Researcher: How does the starting design, an 88-residue minibinder, sit on its target, a DinB superfamily protein from Sphingobacteriaceae, or possibly one domain of it?

Target: MNKIIEVIKACRSKWLSMLDQLTVDQLNAIPPGFNNNLAWQLGHVIVSQQILCYRLAGQKFVINEDLIDRYKNGSRPESYINKEEISLLKDSMLSTIDQLEMDLKNGLFVNYTPYTISTYAGFTLSNLNDALVFIVSHDALHYGCSISLKKLV

Starting design: PDSLDGFSPKAVRVYDRVLAEVRRAHPGPKSPEAYDAMNRDLLLRLAQALLAAGDGASVNEVVEVAAYGASKLMNEKIAFIARERAAQ

Structure prediction before any mutation:
């Protein structure tokens, strides 16, 4: 049993609930001194999970690939996103993890390209389980950042 | 957050221990980007600890510590930006 998947879903559900009452304008707002916004935080964890679970396992993304460049590490919001894309990001927070769970059960993840975290040399994700450990921590970090960022919008 | 409503006292104590190491590695942040570096350091330290322990009982604790710690460091970044603007 992969308890990590249940923990990822729980964190993302709490995060979505926290954002439930915010407007499209609030989700797009970039506070003074910041380079991104609440909507970007959602896209970023979605895209990061796709890269670390699917690309590094040699599998196709289950999201629209055009989202990768918009939300990958090093990106920033370049345009206002509308209600439809906001809804897509919110839905994708859980649907990508549901799909991951199904693909794991169906044996999709046979191979994995080891990935070394660039900030600390010698820390390598060698398999899907290592990636899930990183993702649960990464999601939680961005959720915590969003708790504080919400107060500015 | 300053209320701890979403975080257990245990998670706060674990964060305080990890924070001491993060602050030692990042003495006297001098820019908003320095707080971002502290957050990345926090992430990697917590991910490393969880990988070393495997996927055992500590997963929920790592989630709470990461979320609490990231919020705390972001609040410090926000305060830093506010102080810099006031000093102009």
């Amino acid at each position: 049993m992969n308890k990590i998947i249940e923990v990822i879903k729980a964190c993302r559900s709490k995060w979505l609930s926290m954002l439930d009452q915010l407007t499209v304008d609030q989700l797009n707002a970039i506070p003074p001194g910041f380079n991104n916004n609440l909507a970007w935080q959602l896209g970023h964890v979605i895209v990061s999970q796709q890269i670390l679970c699917y690309r590094l396992a040699g599998q196709k993304f289950v999201i629209n690939e055009d989202l990768i460049d918009r939300y990958k590490n090093g990106s920033r919001p370049e345009s206002y996103i509308n209600k439809e894309e906001i809804s897509l990001l919110k839905d994708s927070m859980l649907s990508t993890i549901d799909q991951l769970e199904m693909d794991l059960k169906n044996g999709l993840f046979v191979n994995y390209t080891p990935y070394t975290i660039s900030t600390y040399a010698g820390f390598t994700l060698s398999n899907l389980n290592d990636a899930l450990v990183f993702i649960v921590s990464h999601d939680a970090l961005h959720y915590g950042c969003s708790i504080s960022l919400k107060k500015l919008v | 957050p300053d209320s701890l409503d979403g975080f257990s006292p245990k998670a706060v104590r674990v964060y305080d221990r990890v924070l001491a190491e993060v602050r030692r590695a990042h003495p006297g942040p001098k820019s908003p980007e320095a707080y971002d570096a502290m957050n990345r350091d926090l992430l990697l330290r917590l991910a490393q600890a969880l990988l070393a322990a495997g996927d055992g009982a500590s997963v929920n604790e790592v989630v709470e510590v990461a979320a609490y710690g990231a919020s705390k460091l972001m609040n410090e970044k926000i305060a830093f930006i506010a102080r810099e603007r006031a000093a102009q």

Modeller: Every structure and binding outcome here comes from computation, not experiment. Binder helix 2 lays Leu43, Leu44 and Leu51 against a largely hydrophobic target patch including Tyr120, Phe123, Val133 and Leu141. Binder helix 3 runs from the target's Val7 past Gly144 and Ser148 to its Pro32–Phe34 loop.

Researcher: What does the substitution Leu50→Gln do in the binder's helix 2?

Modeller: It is predicted to be neutral. Glutamine rests against target Val133 as leucine does, suggesting that this position tolerates a polar side chain. The starting design remains the parent, the best so far.

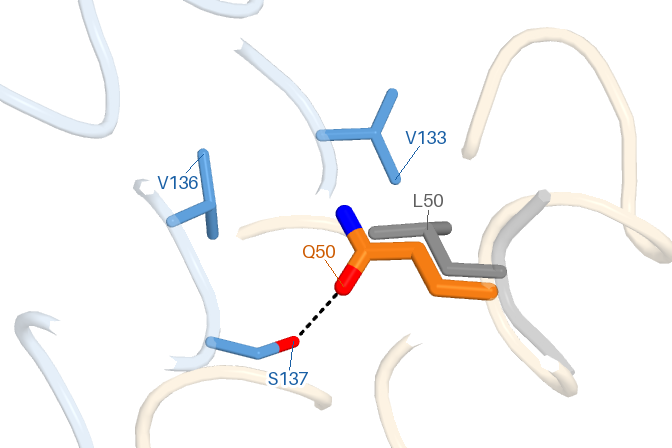
Leu50→Gln near target Val133, Val136 and Ser137, with the old side chain gray, the new one orange and target residues blue. Here and below, any dashes link polar atoms that lie close in one sampled model; the text goes by what most predictions agree on, which may be fewer bonds.

Researcher: And Arg85→Lys, toward the end of helix 3?

Modeller: That variant is less likely to bind, by the model. Arginine touches target Pro32, whereas lysine finds no steady partner, and helix 2 loses some contact with target Phe123 and Val133. The charge is unchanged, so arginine's reach or shape may matter.

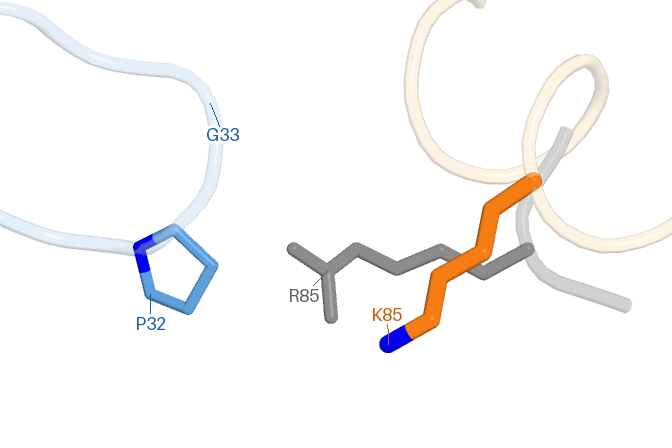
Arg85→Lys beside target Pro32 and Gly33.

Researcher: What about Asp2→Gln + Val59→Phe?

Modeller: The prediction is essentially unchanged. Loop position 2 stays off the target. In helix 3, Phe59 keeps valine's contact with target Val7 and adds Ile4, but binder Val63 loses Val7, so the ring may merely redistribute the packing.

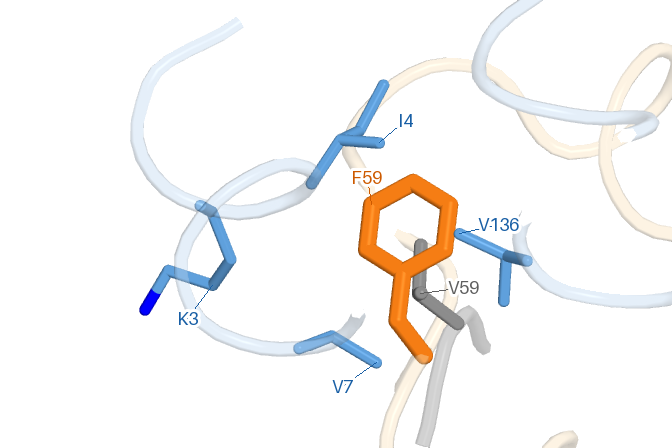
Val59→Phe with target Lys3, Ile4, Val7 and Val136.

Researcher: How does Arg40→Asn + Ile81→Leu fare?

Modeller: The pair is predicted to be deleterious. In helix 2, Arg40 grazes target Thr119, while the shorter asparagine makes no lasting contact. In helix 3, Leu81 meets target Gly33 and Phe34 just as isoleucine does. These small differences don't reveal which substitution is responsible.

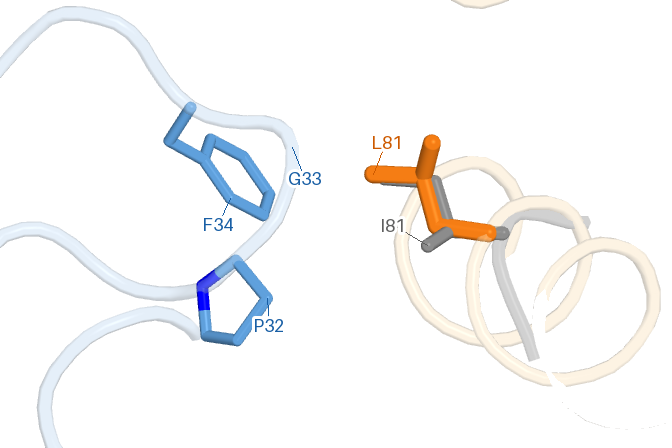
Ile81→Leu against target Pro32, Gly33 and Phe34.

Researcher: What happens with Leu44→Tyr in helix 2?

Modeller: It is neutral in the prediction. Both residues lie against target Tyr120 and Phe123, so this aromatic patch seems to accept either an aliphatic or an aromatic partner.

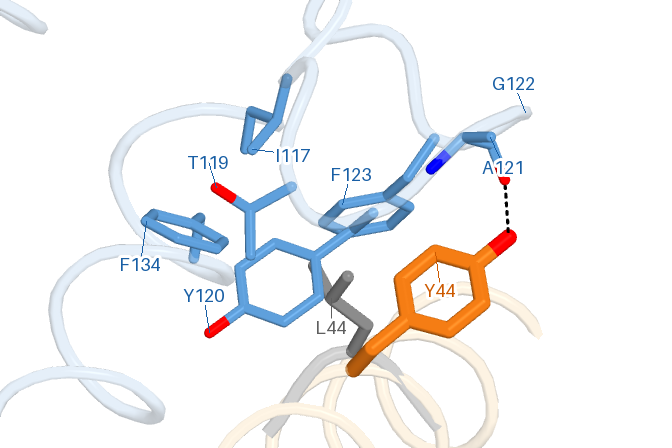
Leu44→Tyr among target residues including Tyr120, Phe123 and Phe134.

Researcher: And Asp41→Tyr + Arg85→His?

Modeller: By the model, binding becomes less likely. In helix 2, Asp41 only brushes target Tyr120, while Tyr41 settles against Ala121. The binder shifts, and His85 lacks arginine's contact with target Pro32. That echoes Lys85, though the effects can't be separated here.

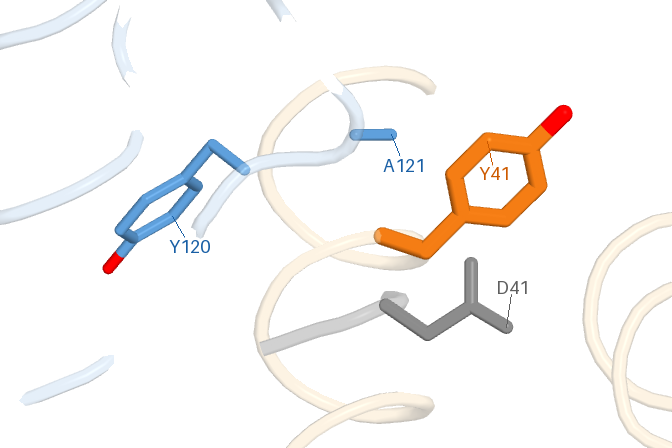
Asp41→Tyr near target Tyr120 and Ala121.

Researcher: What comes of Asp2→Trp + Ala70→Gln?

Modeller: Together they are predicted to be strongly deleterious. Trp2 reaches target Ile147, where aspartate touches nothing. In helix 3, Ala70 sits against target Leu141 and Gly144, and glutamine keeps only Leu141. A long polar side chain may fit poorly there, but the tryptophan could also be responsible.

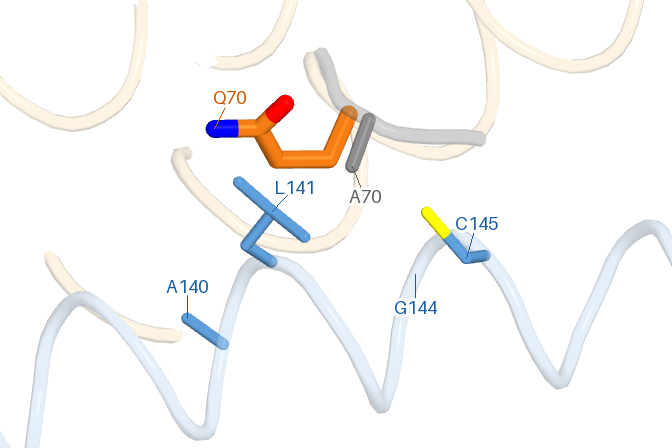
Ala70→Gln facing target Ala140, Leu141, Gly144 and Cys145.

Researcher: What about Ala70→Val alone?

Modeller: That is predicted to be neutral. Valine keeps target Leu141 and Gly144 and adds Cys145. There appears to be room for a compact hydrophobic side chain, with no advantage over alanine.

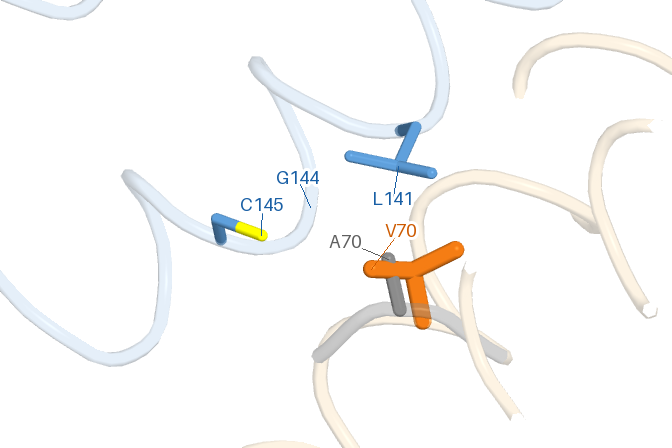
Ala70→Val with target Leu141, Gly144 and Cys145.

Researcher: And Ala57→Val, in the loop before helix 3?

Modeller: This variant is more likely to bind, by the model, and becomes the parent. Ala57 has no steady target contact, whereas Val57 forms a backbone hydrogen bond to target Lys3. The pose shifts: binder Arg40 now hydrogen-bonds to the backbone of target Thr119, and binder Leu43 gives up packing on target Phe134, Ser137 and His138 while gaining a backbone hydrogen bond to Ser137. Branched valine may favor a loop shape that reseats the helices.

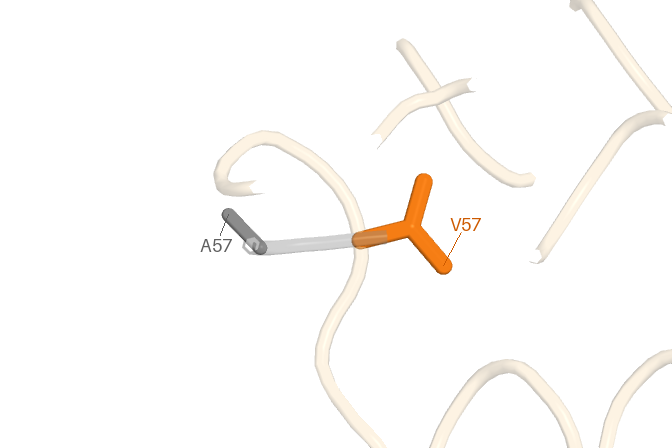
Ala57→Val, with the old binder laid onto the new pose and no target residue near enough to draw.

Researcher: What does Leu43→Glu + Ala67→Leu do to that parent?

Modeller: It is predicted to be deleterious. Glu43 keeps target Leu141 and hydrogen-bonds to the His138 backbone, but loses leucine's Ala140 contact and Ser137 bond. Binder Arg40 also lets go of target Thr119. In helix 3, Leu67 touches target Tyr143 as alanine does. Burying a carboxylate is plausibly costly, although neither substitution is isolated.

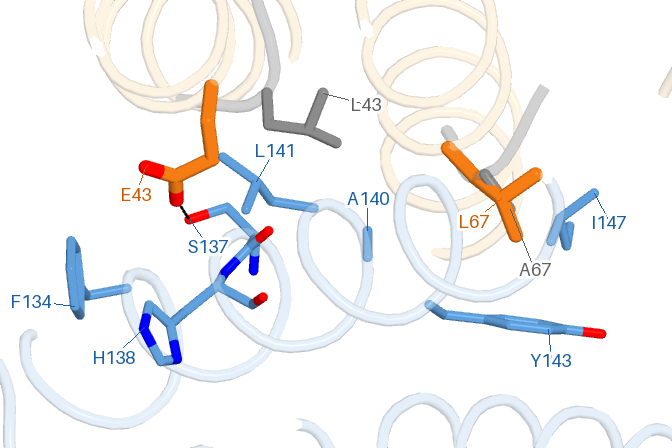
Leu43→Glu + Ala67→Leu with target residues including Ser137, His138, Leu141 and Tyr143.

Researcher: How about Ala25→Leu + Ala82→Glu?

Modeller: The pair is predicted to be strongly beneficial, and this variant takes over as parent. Neither position, in helices 1 and 3 respectively, holds a steady target contact before or after. Elsewhere, binder Asn39, Ala47 and Lys77 gain contact with target Leu141, Val136 and Phe34 respectively, while binder Arg40 leaves Leu141. An indirect effect on the fold is possible, but the contacts don't explain so large a gain or assign it to either substitution.

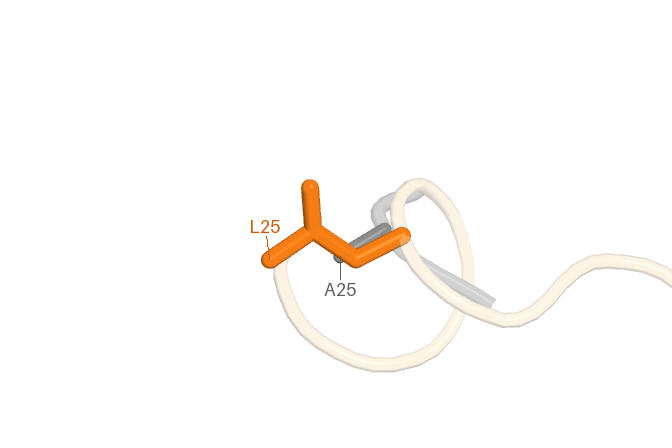
Ala25→Leu, with no target residue close enough to show.

Researcher: And Gln48→Met + Ile78→Leu?

Modeller: The model finds them neutral. In helix 2, Met48 lies on target Phe123 as glutamine does. In helix 3, Leu78 retains target Phe34 but drops isoleucine's contacts with Ser148 and Leu152. Those may be dispensable, or methionine may compensate.

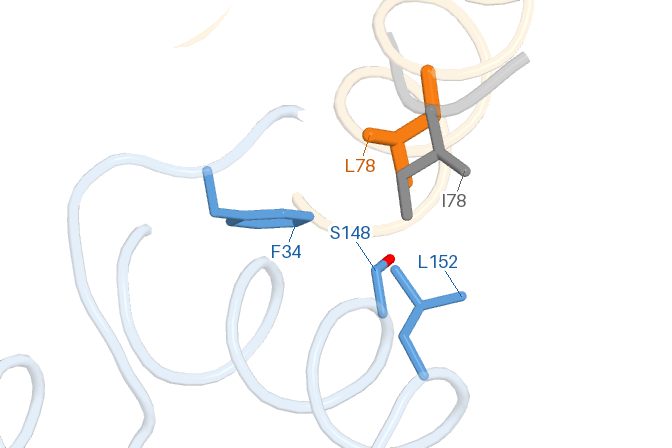
Ile78→Leu near target Phe34, Ser148 and Leu152.

Researcher: What does Leu43→Phe do?

Modeller: It makes binding much less likely, by the model. The ring keeps target Leu141 and the Ser137 bond, leaves Ala140, and spreads onto Tyr120, Phe134 and His138. As in the Glu43 variant, binder Arg40 loses its bond to target Thr119. Leucine's shape may be what seats helix 2, so touching more residues need not help.

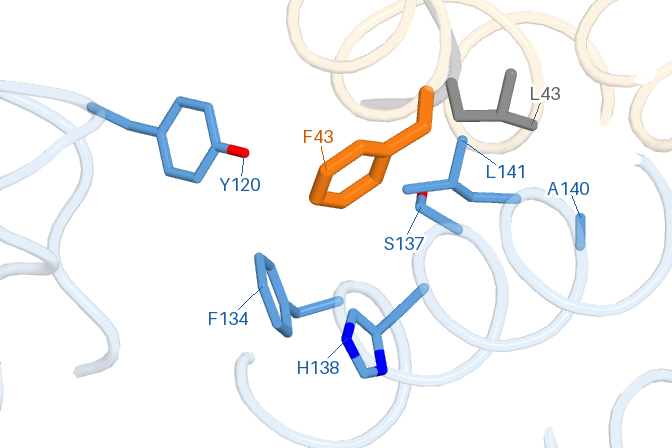
Leu43→Phe amid target residues including Tyr120, Phe134, His138 and Leu141.

Researcher: What about Val63→Gly in helix 3?

Modeller: The predicted effect is strongly deleterious. Valine nestles among target Val7, Ala10, Cys11, Lys14 and Tyr143, while glycine only skims Val136 and Ala140. The pose moves, and binder Arg40 loses target Thr119 and Tyr120. Glycine probably removes a hydrophobic anchor and may also loosen the helix.

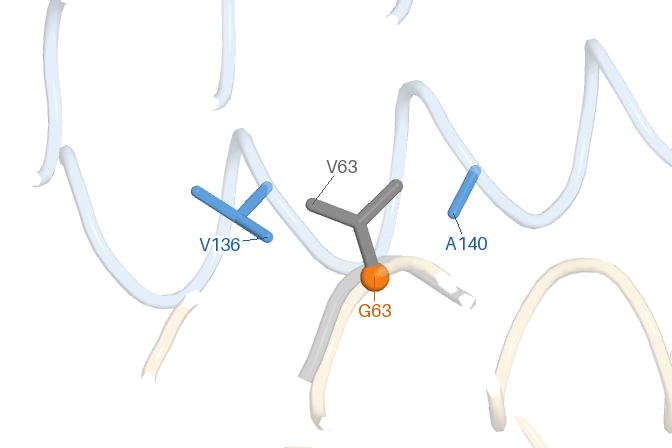
Val63→Gly near target Val136 and Ala140, with the old binder overlaid on the new pose.

Researcher: And Ser71→Tyr, further along that helix?

Modeller: By the model, this variant is far less likely to bind. Serine lies against target Gly144 and Ile147 and hydrogen-bonds to Ser148 through both backbone and side chain. Tyrosine keeps the packing but trades those bonds for one to target Lys151, and helix 2 loses contact with target Val136. The ring is probably too bulky where the helices approach so closely.

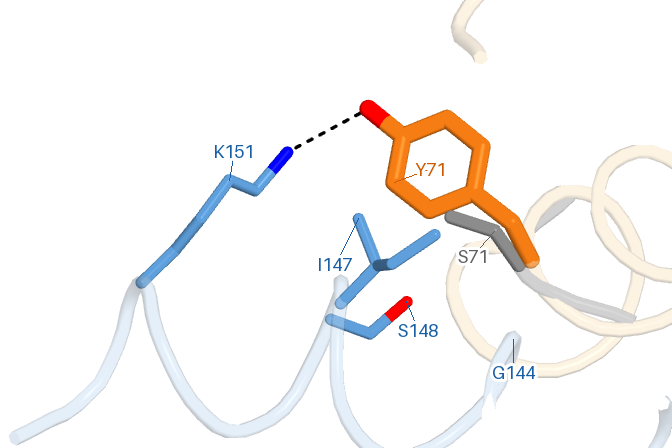
Ser71→Tyr with target Gly144, Ile147, Ser148 and Lys151.

Researcher: How does Ala47→Met fare in helix 2?

Modeller: It is predicted to be neutral. Methionine keeps alanine's contacts with target Val136 and Ser137 and extends to Val7. Binder Leu43 loses its Ser137 bond and binder Leu51 leaves Val136, which may offset the added packing.

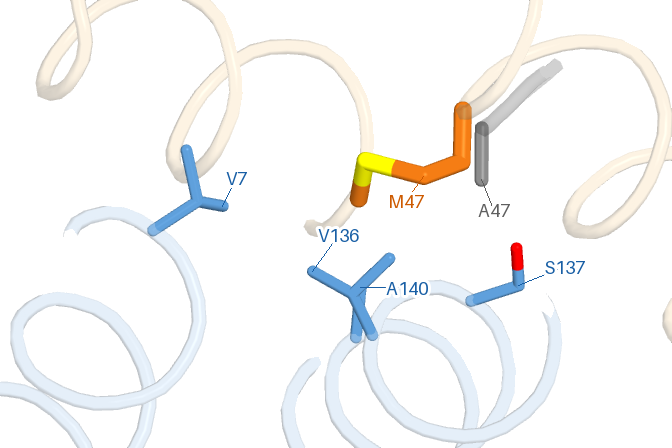
Ala47→Met with target Val7, Val136, Ser137 and Ala140.

Researcher: Which design is best overall?

Modeller: The one carrying Ala57→Val + Ala25→Leu + Ala82→Glu. By the model, it is far more likely to bind than the starting design, and its interface is confidently predicted.

Final design: PDSLDGFSPKAVRVYDRVLAEVRRLHPGPKSPEAYDAMNRDLLLRLAQALLAAGDGVSVNEVVEVAAYGASKLMNEKIAFIERERAAQ

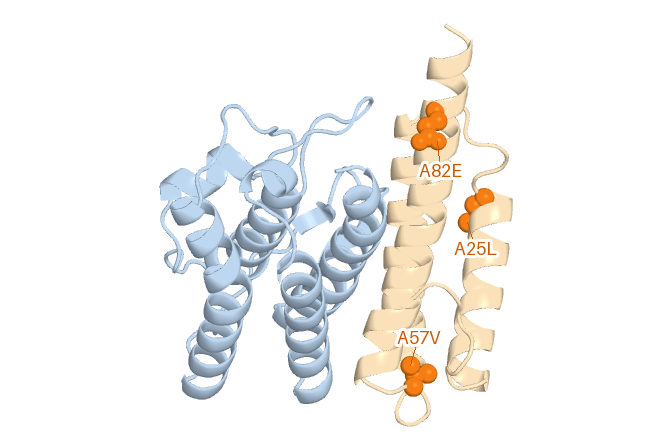
The final complex, with the target pale blue, the binder pale orange and side chains that differ from the start as orange spheres.

Researcher: So what does this target want from a binder?

Modeller: The predictions favor two closely fitted helices. Helix 2 offers Leu43 to target Ala140 and Leu141, leucine or tyrosine at 44 to target Tyr120 and Phe123, and Arg40 to the target's Thr119 backbone. Helix 3 needs hydrophobic Val63 near target Val7 and Cys11, compact alanine or valine at 70, and small, polar Ser71 bonding to target Ser148. Binder Met74, Ile78 and Ile81 cover target Phe34, and binder Glu64 forms a salt bridge with target Lys14.

The predictions also favor Val57 in the binder's loop and the Leu25 and Glu82 pair away from the interface. They argue against phenylalanine at 43, tyrosine at 71 and glycine at 63, and, in the starting design, lysine at 85. Glutamate at 43 and glutamine at 70 are suspect, though each appears only alongside another substitution. Extra bulk at 44 or 47 brings no predicted gain.